# Tuning a minibinder against an Oscillospiraceae recombinase family protein

The target is a recombinase family protein, or possibly one domain of it, from unclassified Oscillospiraceae.

Target sequence: MDKITALYCRFAYGDVPEIIEEQKALLLQAASDNGLSNTRFYVDSGVSGLTMDRPAFNELMADMENGLIEAVIAQDASRICRRSSVSAEYIEEIFPAHGVRFLSAEAPSDKSLMDILLAARDSSKETR

Starting minibinder: SGLPDRFVDAVRRGDAEEAARVFRQIIDEAEEQGVSDAGFRRIVMDIIQSARARGVSANTQARMFRRVARILAQ

Backbone model:
């Protein structure tokens, strides 16, 4: 039984069709490069990157809770959430707790790497 | 041999526990010395550039940094 590789896309209001298709192609290529053939798109358009209550993301999480997902591929971690601490929670805790790999189709930018460590500092302050 | 170099060394080895311990020390020293938010961002950027220069891919950095964040949140 082949589990699903979820190709998760989140687009801002006003993103043009060419950018949307380019991002979808990027995720399909990443799946192919990793030998993941049973793919399914989960797409949220015109939604905030700062909240997690999104129709397709909710659907993805429901499928994951039902044991249907083996991997989540997104362009980068910010597609999960623009807040680095929130995306880290999903990628490093929630997804692995369900046996789900996270794959970033693009290499993280210096800014995104910095945001992870800054969030780590902020979290350290809260638990002290 | 400084704290940033030790952090990058731990990241290169995949030793998230040591990386987290060293990053805690970096945070503590920055607080003791009154380093501004802009100054801390420079310290972090220097770490990222050093890791890159020493062959740590951006994907490996992200994975290790997320593990560090998780450890420090506990």
């Amino acid at each position: 039984m082949d589990k699903i590789t979820a190709l998760y896309c989140r687009f801002a209001y006003g993103d043009v069709p060419e950018i949307i298709e380019e991002q979808k192609a990027l995720l399909l290529q990443a799946a192919s490069d990793n030998g993941l053939s049973n793919t399914r798109f989960y797409v949220d358009s015109g939604v905030s990157g700062l909240t997690m209550d999104r129709p397709a993301f909710n659907e993805l999480m429901a499928d994951m809770e039902n044991g249907l997902i083996e991997a989540v591929i997104a362009q980068d971690a910010s597609r999960i959430c623009r807040r680095s601490s929130v995306s880290a929670e999903y990628i490093e805790e929630i997804f692995p707790a369900h046996g789900v790999r996270f794959l970033s189709a693009e290499a993280p930018s210096d800014k995104s790497l910095m945001d992870i460590l800054l969030a780590a500092r902020d979290s350290s302050k809260e638990t002290r | 041999s400084g704290l940033p170099d030790r952090f990058v060394d731990a990241v290169r080895r995949g030793d998230a526990e040591e990386a987290a311990r060293v990053f805690r020390q970096i945070i503590d020293e920055a607080e003791e010395q009154g380093v501004s938010d802009a100054g801390f961002r420079r310290i972090v950027m220097d770490i990222i550039q050093s890791a890159r220069a020493r062959g740590v891919s951006a994907n490996t950095q992200a994975r290790m940094f997320r593990r560090v964040a998780r450890i420090l949140a506990q």

Nothing here is measured in a lab: every structure and every outcome is a computed prediction.

## Design 1: Arg63Asn

The starting binder is the first template, the best design so far against which a replacement is judged. Its Arg63, in helix 4, only grazes the target's Glu92. Arg63Asn leaves the predicted hold on the target about as it was.

Asn63 just reaches the target's Phe102, and the binder's Arg66 loses its salt bridge to Glu92. A small polar residue seems acceptable at this edge, but the template keeps Arg63.

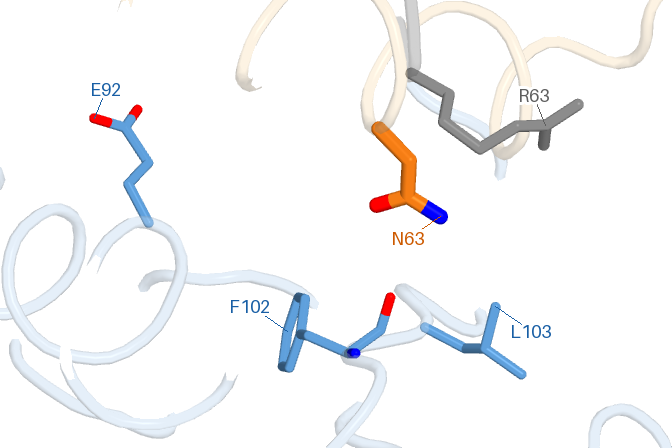
Arg63Asn near the target's Glu92, Phe102 and Leu103, with the old side chain gray, the new one orange and target residues blue. Here and below, any dashes link polar atoms that lie close in one sampled model; the text goes by what most predictions agree on, which may be fewer bonds.

## Design 2: Met45Phe

Met45, in binder helix 3, rests against the target's Asp110 and Met114. Met45Phe likely leaves complex formation unaffected.

The ring keeps the contact with Met114 and gives up Asp110. Either hydrophobic side chain can apparently cover the target's methionine. Met45 stays.

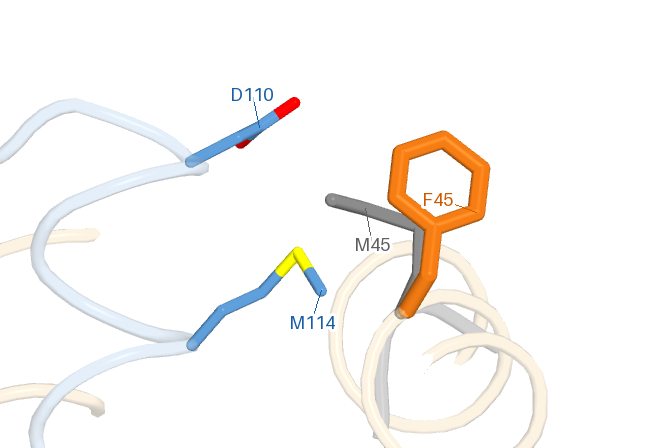
Met45Phe beside the target's Asp110 and Met114.

## Design 3: Ala62Glu/Phe65Lys/Ala69Leu

All three positions lie in binder helix 4. Ala62 touches the target's Pro108, Phe65 lies against Leu113, Ile116 and Leu117, and Ala69 meets Ala120. For Ala62Glu/Phe65Lys/Ala69Leu, predicted binding is higher, and this design becomes the template.

Glu62 adds the target's Leu113, while Lys65 retains only Ile116 and Leu117. Leu69 spreads across Ser84, Ser85, Ala88, Ile116, Ala119 and Ala120, and the binder's Phe23 now also reaches Ala120. Leucine plausibly fills space among small target residues that alanine leaves empty, but with three simultaneous replacements, none can claim the gain.

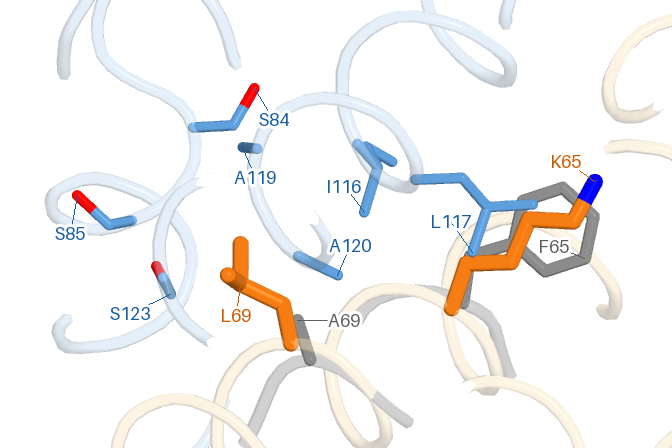
Ala69Leu and Phe65Lys with the target's Ser84, Ser85, Ile116, Leu117, Ala119 and Ala120.

## Design 4: Arg63Leu

In the new template, the binder's Arg63 still only brushes the target's Glu92. With Arg63Leu, predicted binding weakens sharply.

The variant has no reliable placement on the target, and so faint a contact does not explain the drop. Since asparagine is tolerated on the starting binder, this position may need polarity more than charge. Arg63 stays.

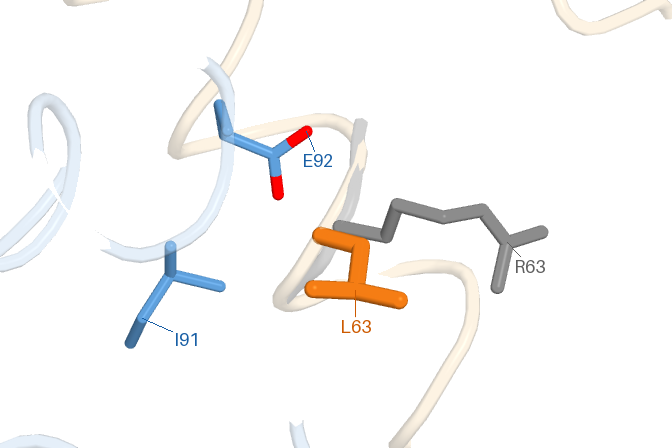
Arg63Leu overlaid on the template's pose, near the target's Ile91 and Glu92.

## Design 5: Leu69Ile

The binder's Leu69 sits between the target's Ser84, Ser85 and Ala88 on one side and Ile116, Ala119 and Ala120 on the other. The binder with Leu69Ile is a weaker predicted hit than the template, which keeps Leu69.

Ile69 touches the same residues, but the surroundings shift. The binder's Arg24 loses its hydrogen bond to the target's Ser124, and Arg66 leaves Ile116, while Glu62 and Leu72 gain contacts. Isoleucine branches closer to the backbone than leucine, which may seat the helix less comfortably.

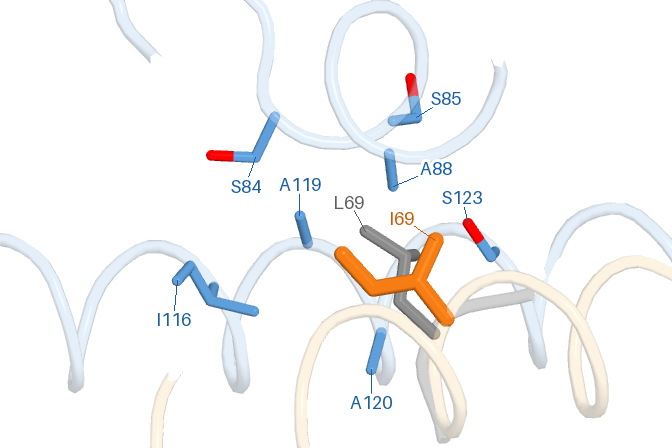
Leu69Ile among the target's Ser84, Ser85, Ala88, Ile116, Ala119 and Ala120.

## Design 6: Asn59Thr/Glu62Ala/Leu69Ala

Along binder helix 4, Asn59 skims the target's Ala107 and Pro108, Glu62 contacts Pro108 and Leu113, and Leu69 occupies its niche beside Ala120. The predicted affinity of Asn59Thr/Glu62Ala/Leu69Ala shows a steep decline, so the template stands.

No trustworthy complex emerges. The starting binder also has both alanines, but pairs them with Phe65. Removing bulk while Lys65 remains may leave too little hydrophobic contact, although Thr59 could also be responsible.

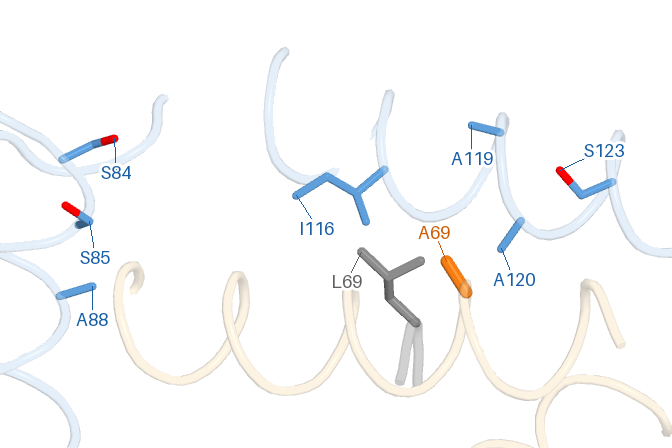
Leu69Ala with the target's Ser84, Ser85, Ala88, Ile116, Ala119 and Ala120.

## Design 7: Arg52His

Arg52, in binder helix 3, forms a salt bridge with the target's Asp110. Arg52His leaves the predicted hold far looser, and Arg52 is retained.

The binder's position on the target becomes uncertain. Histidine is shorter than arginine and mostly neutral at physiological pH, so it probably cannot maintain the charge pair.

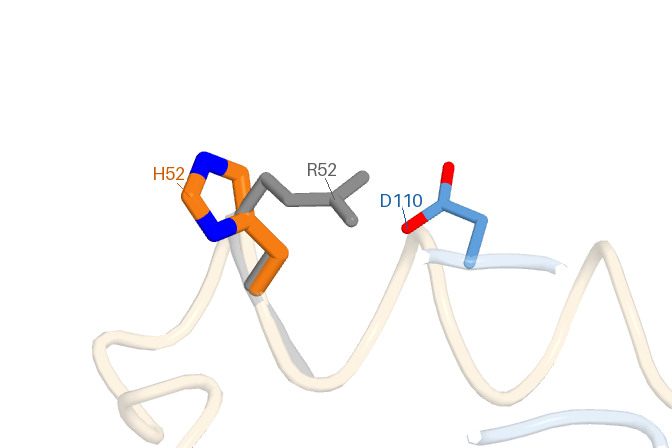
Arg52His overlaid on the template's pose, beside the target's Asp110.

## Design 8: Asp28Tyr

Asp28, in binder helix 2, makes a salt bridge with the target's Arg128. Asp28Tyr is predicted to have little effect on complex formation.

Tyr28 finds no lasting partner. The binder's Arg24 loses its hydrogen bond to the target's Ser124 but also escapes the like charge of Arg128, and Leu72 gains a contact with Ala120. These changes may cancel, or this salt bridge may simply contribute little. The template keeps Asp28.

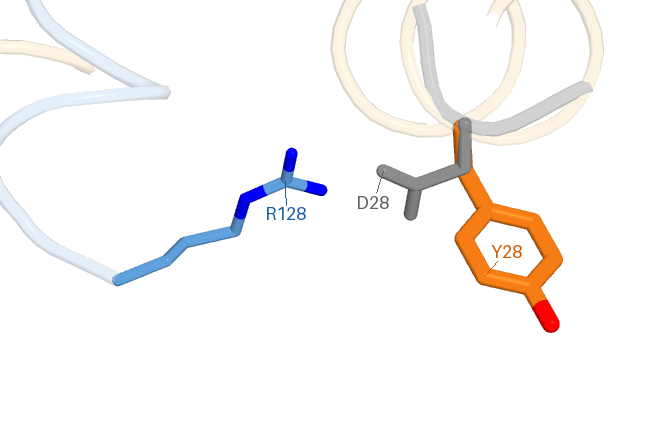
Asp28Tyr near the target's Arg128.

## Design 9: Ile27Asp/Arg52Tyr/Arg63His

The binder's Ile27, in helix 2, leans on the target's Arg121, while Arg52 pairs with Asp110 and Arg63 grazes Glu92. For Ile27Asp/Arg52Tyr/Arg63His, predicted binding is much lower, and none of the three is kept.

There is no dependable pose to inspect. Losing Arg52 could be enough, judging by Design 7, but a charge at hydrophobic position 27 or the histidine at 63 may add to the damage.

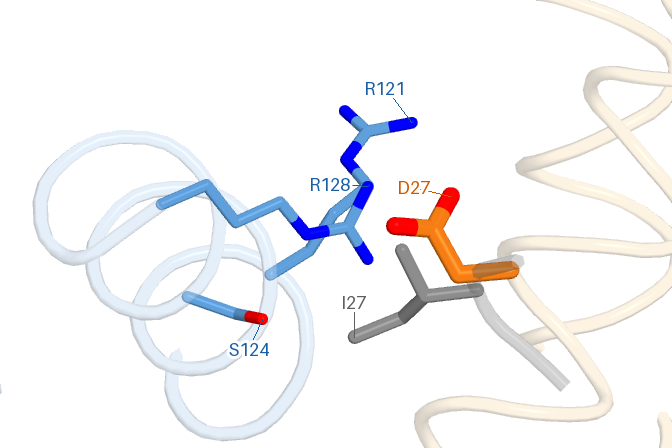
Ile27Asp overlaid on the template's pose, with the target's Arg121, Ser124 and Arg128.

## Design 10: Ile27Val

Here the binder's Ile27, which contacts the target's Arg121, is shortened by one carbon. With Ile27Val, predicted binding holds steady.

Val27 keeps Arg121 and adds the target's Lys125. The binder's Phe23 also reaches Arg121, and Arg24 hydrogen-bonds to the backbone of Ser124. Valine shares isoleucine's branching next to the backbone, which probably preserves the fit. Ile27 stays.

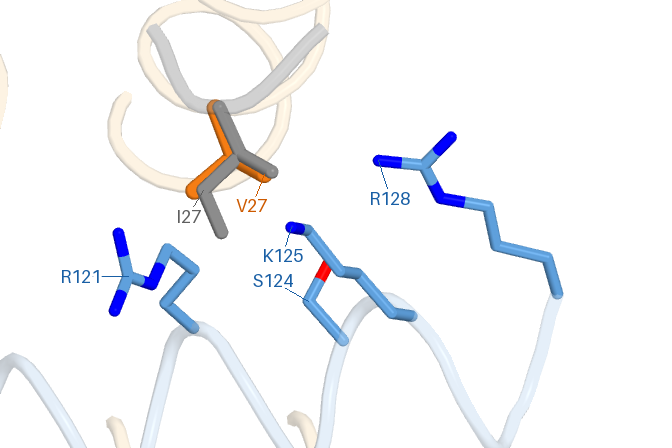
Ile27Val with the target's Arg121, Ser124, Lys125 and Arg128.

## Design 11: Asn59Trp

The binder's Asn59 makes only glancing contact with the target's Ala107 and Pro108. The binder with Asn59Trp is predicted to be a hit comparable to the template.

Trp59 lies along the target's Glu106, Ala107 and Pro108 and hydrogen-bonds to the backbone of Ser104. More contact need not mean a better design, perhaps because this loop offers a large ring little shelter from water. Asn59 stays.

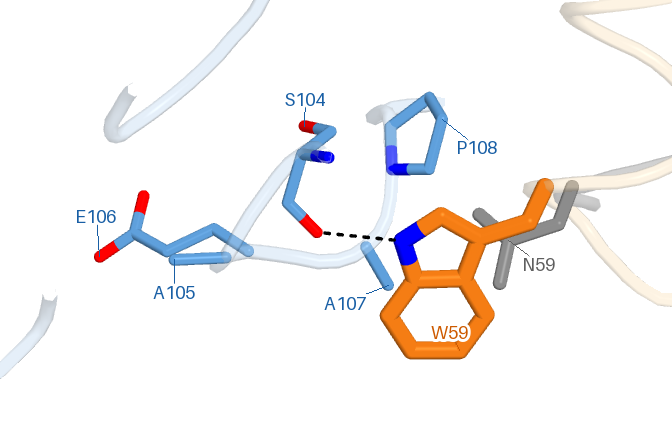
Asn59Trp along the target's Ser104, Glu106, Ala107 and Pro108.

## Design 12: Ile27Leu

This design swaps the binder's Ile27, next to the target's Arg121, for its isomer. The affinity prediction for Ile27Leu is a large decline from the template, which is unchanged.

The variant settles into no convincing pose, so contacts cannot explain the loss. Because valine is tolerated and leucine is not, shape seems to matter more than size: the position may need branching at the beta carbon.

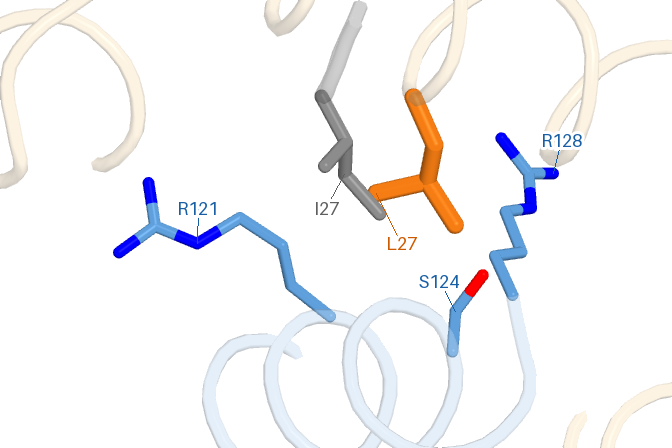
Ile27Leu with the target's Arg121, Ser124 and Arg128.

## Design 13: Phe23Arg/Arg41Met/Asn59Ser

The binder's Phe23, in helix 2, covers the target's Leu117 and Ala120. Arg41, in helix 3, lies against Met114 and Leu118, and Asn59 skims Ala107 and Pro108. Phe23Arg/Arg41Met/Asn59Ser leaves the modelled hold much looser, and all three are discarded.

The arrangement of the complex is no longer clear. Arg23 is a reasonable suspect, since it would put a charge against a hydrophobic patch, but the replacements are not separated.

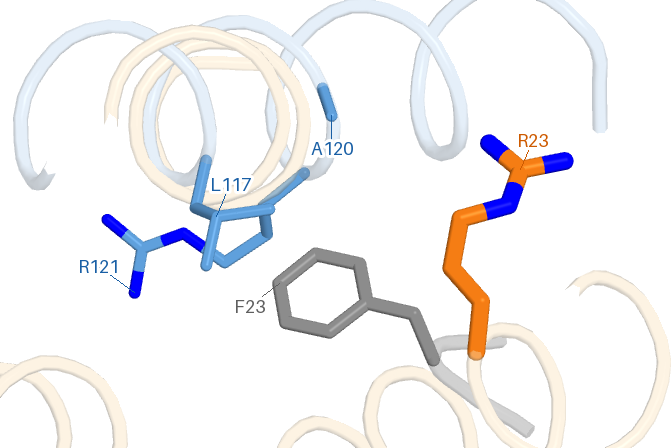
Phe23Arg overlaid on the template's pose, with the target's Leu117, Ala120 and Arg121.

## Design 14: Arg66Phe

Arg66, in binder helix 4, stretches over the target's Ala88, Ile91, Glu92 and Ile116 and forms a salt bridge with Glu92. Arg66Phe likely favors complex formation, and this design becomes the template.

Phe66 gives up the salt bridge but keeps those neighbors and adds the target's Ala77 and Ser87. The binder's Arg67 now touches Glu92, and Leu72 touches Ser124. The pocket is largely nonpolar, so an aromatic ring probably gains more by filling it than the charge pair offers.

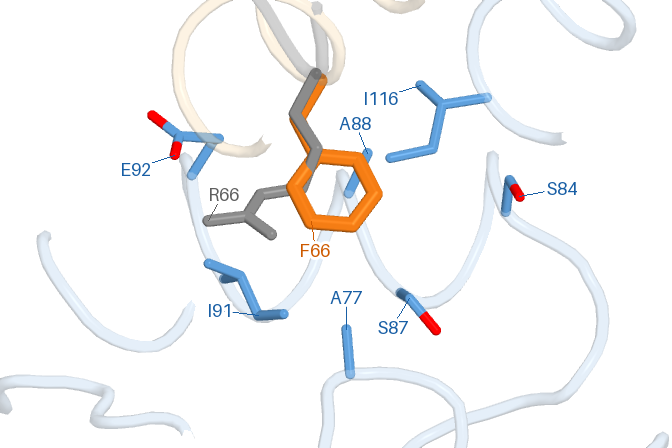
Arg66Phe among the target's Ala77, Ser87, Ala88, Ile91, Glu92 and Ile116.

## Design 15: Phe23Tyr/Ile27Val/Phe40Leu

The binder's Phe23 contacts the target's Leu117 and Ala120, Ile27 contacts Arg121, and Phe40, in helix 3, contacts Leu118 and Arg121. For Phe23Tyr/Ile27Val/Phe40Leu, computed binding is far lower, and the template stands.

No credible binding mode is found. Ile27Val alone is harmless on the previous template, so suspicion falls on the added hydroxyl at 23, the lost ring at 40, or the combination. Conservative replacements can evidently be costly together.

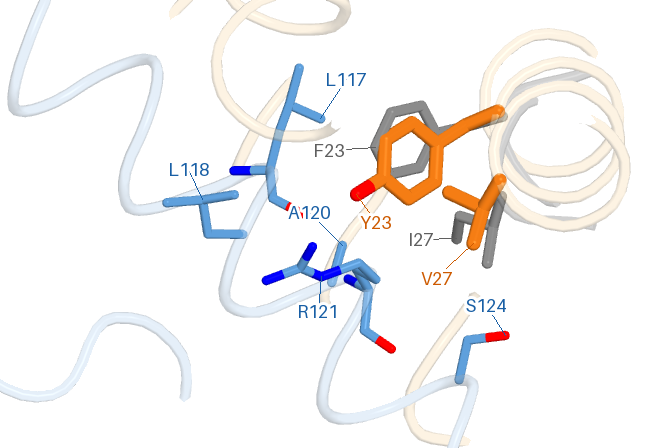
Phe23Tyr and Ile27Val overlaid on the template's pose, with the target's Leu117, Leu118, Ala120 and Arg121.

## Design 16: Lys65Phe

The binder's Lys65 now lies across the target's Leu113, Ile116 and Leu117, and this replacement restores the starting residue. With Lys65Phe, predicted binding improves, and the design becomes the template.

Phe65 touches the same residues, but a ring presumably suits this hydrophobic surface better than a charged chain. Design 3 probably gains in spite of its lysine, which shows why grouped replacements are worth retesting singly.

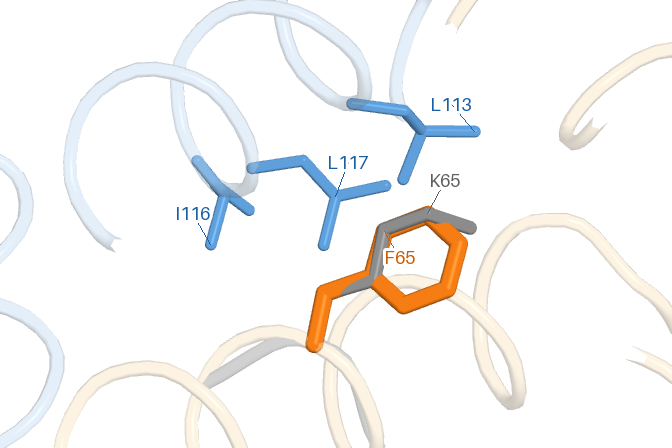
Lys65Phe against the target's Leu113, Ile116 and Leu117.

## The final design

Design 16 is the best overall. It differs from the start by Ala62Glu/Arg66Phe/Ala69Leu and is predicted to bind far better, with a confidently modelled interface.

Final sequence: SGLPDRFVDAVRRGDAEEAARVFRQIIDEAEEQGVSDAGFRRIVMDIIQSARARGVSANTQERMFFRVLRILAQ

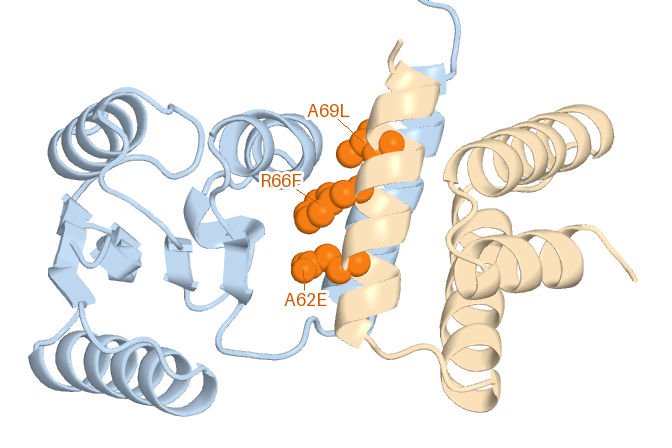
The final complex, with the target pale blue, the binder pale orange and side chains that differ from the start as orange spheres.

## What this target wants from a binder

The predictions favor hydrophobic coverage of the target helix bearing Leu113, Met114, Ile116, Leu117, Leu118 and Ala120, extending toward Ala88 and Ile91. On the binder, that means phenylalanine at 65 and 66 and leucine rather than isoleucine at 69. Position 27 suits isoleucine or valine, and Arg52 is best kept opposite the target's Asp110. Phe23 and Phe40 also look worth preserving and Glu62 is carried along, though none of these is tested alone.

Binder positions 28, 45 and 59 accept the aromatic residues tried there, without predicted gain. The predictions argue against leucine at 27 or 63, histidine at 52 and lysine at 65, and against changing several of the binder's residues around the target's Leu117 and Arg121 at once.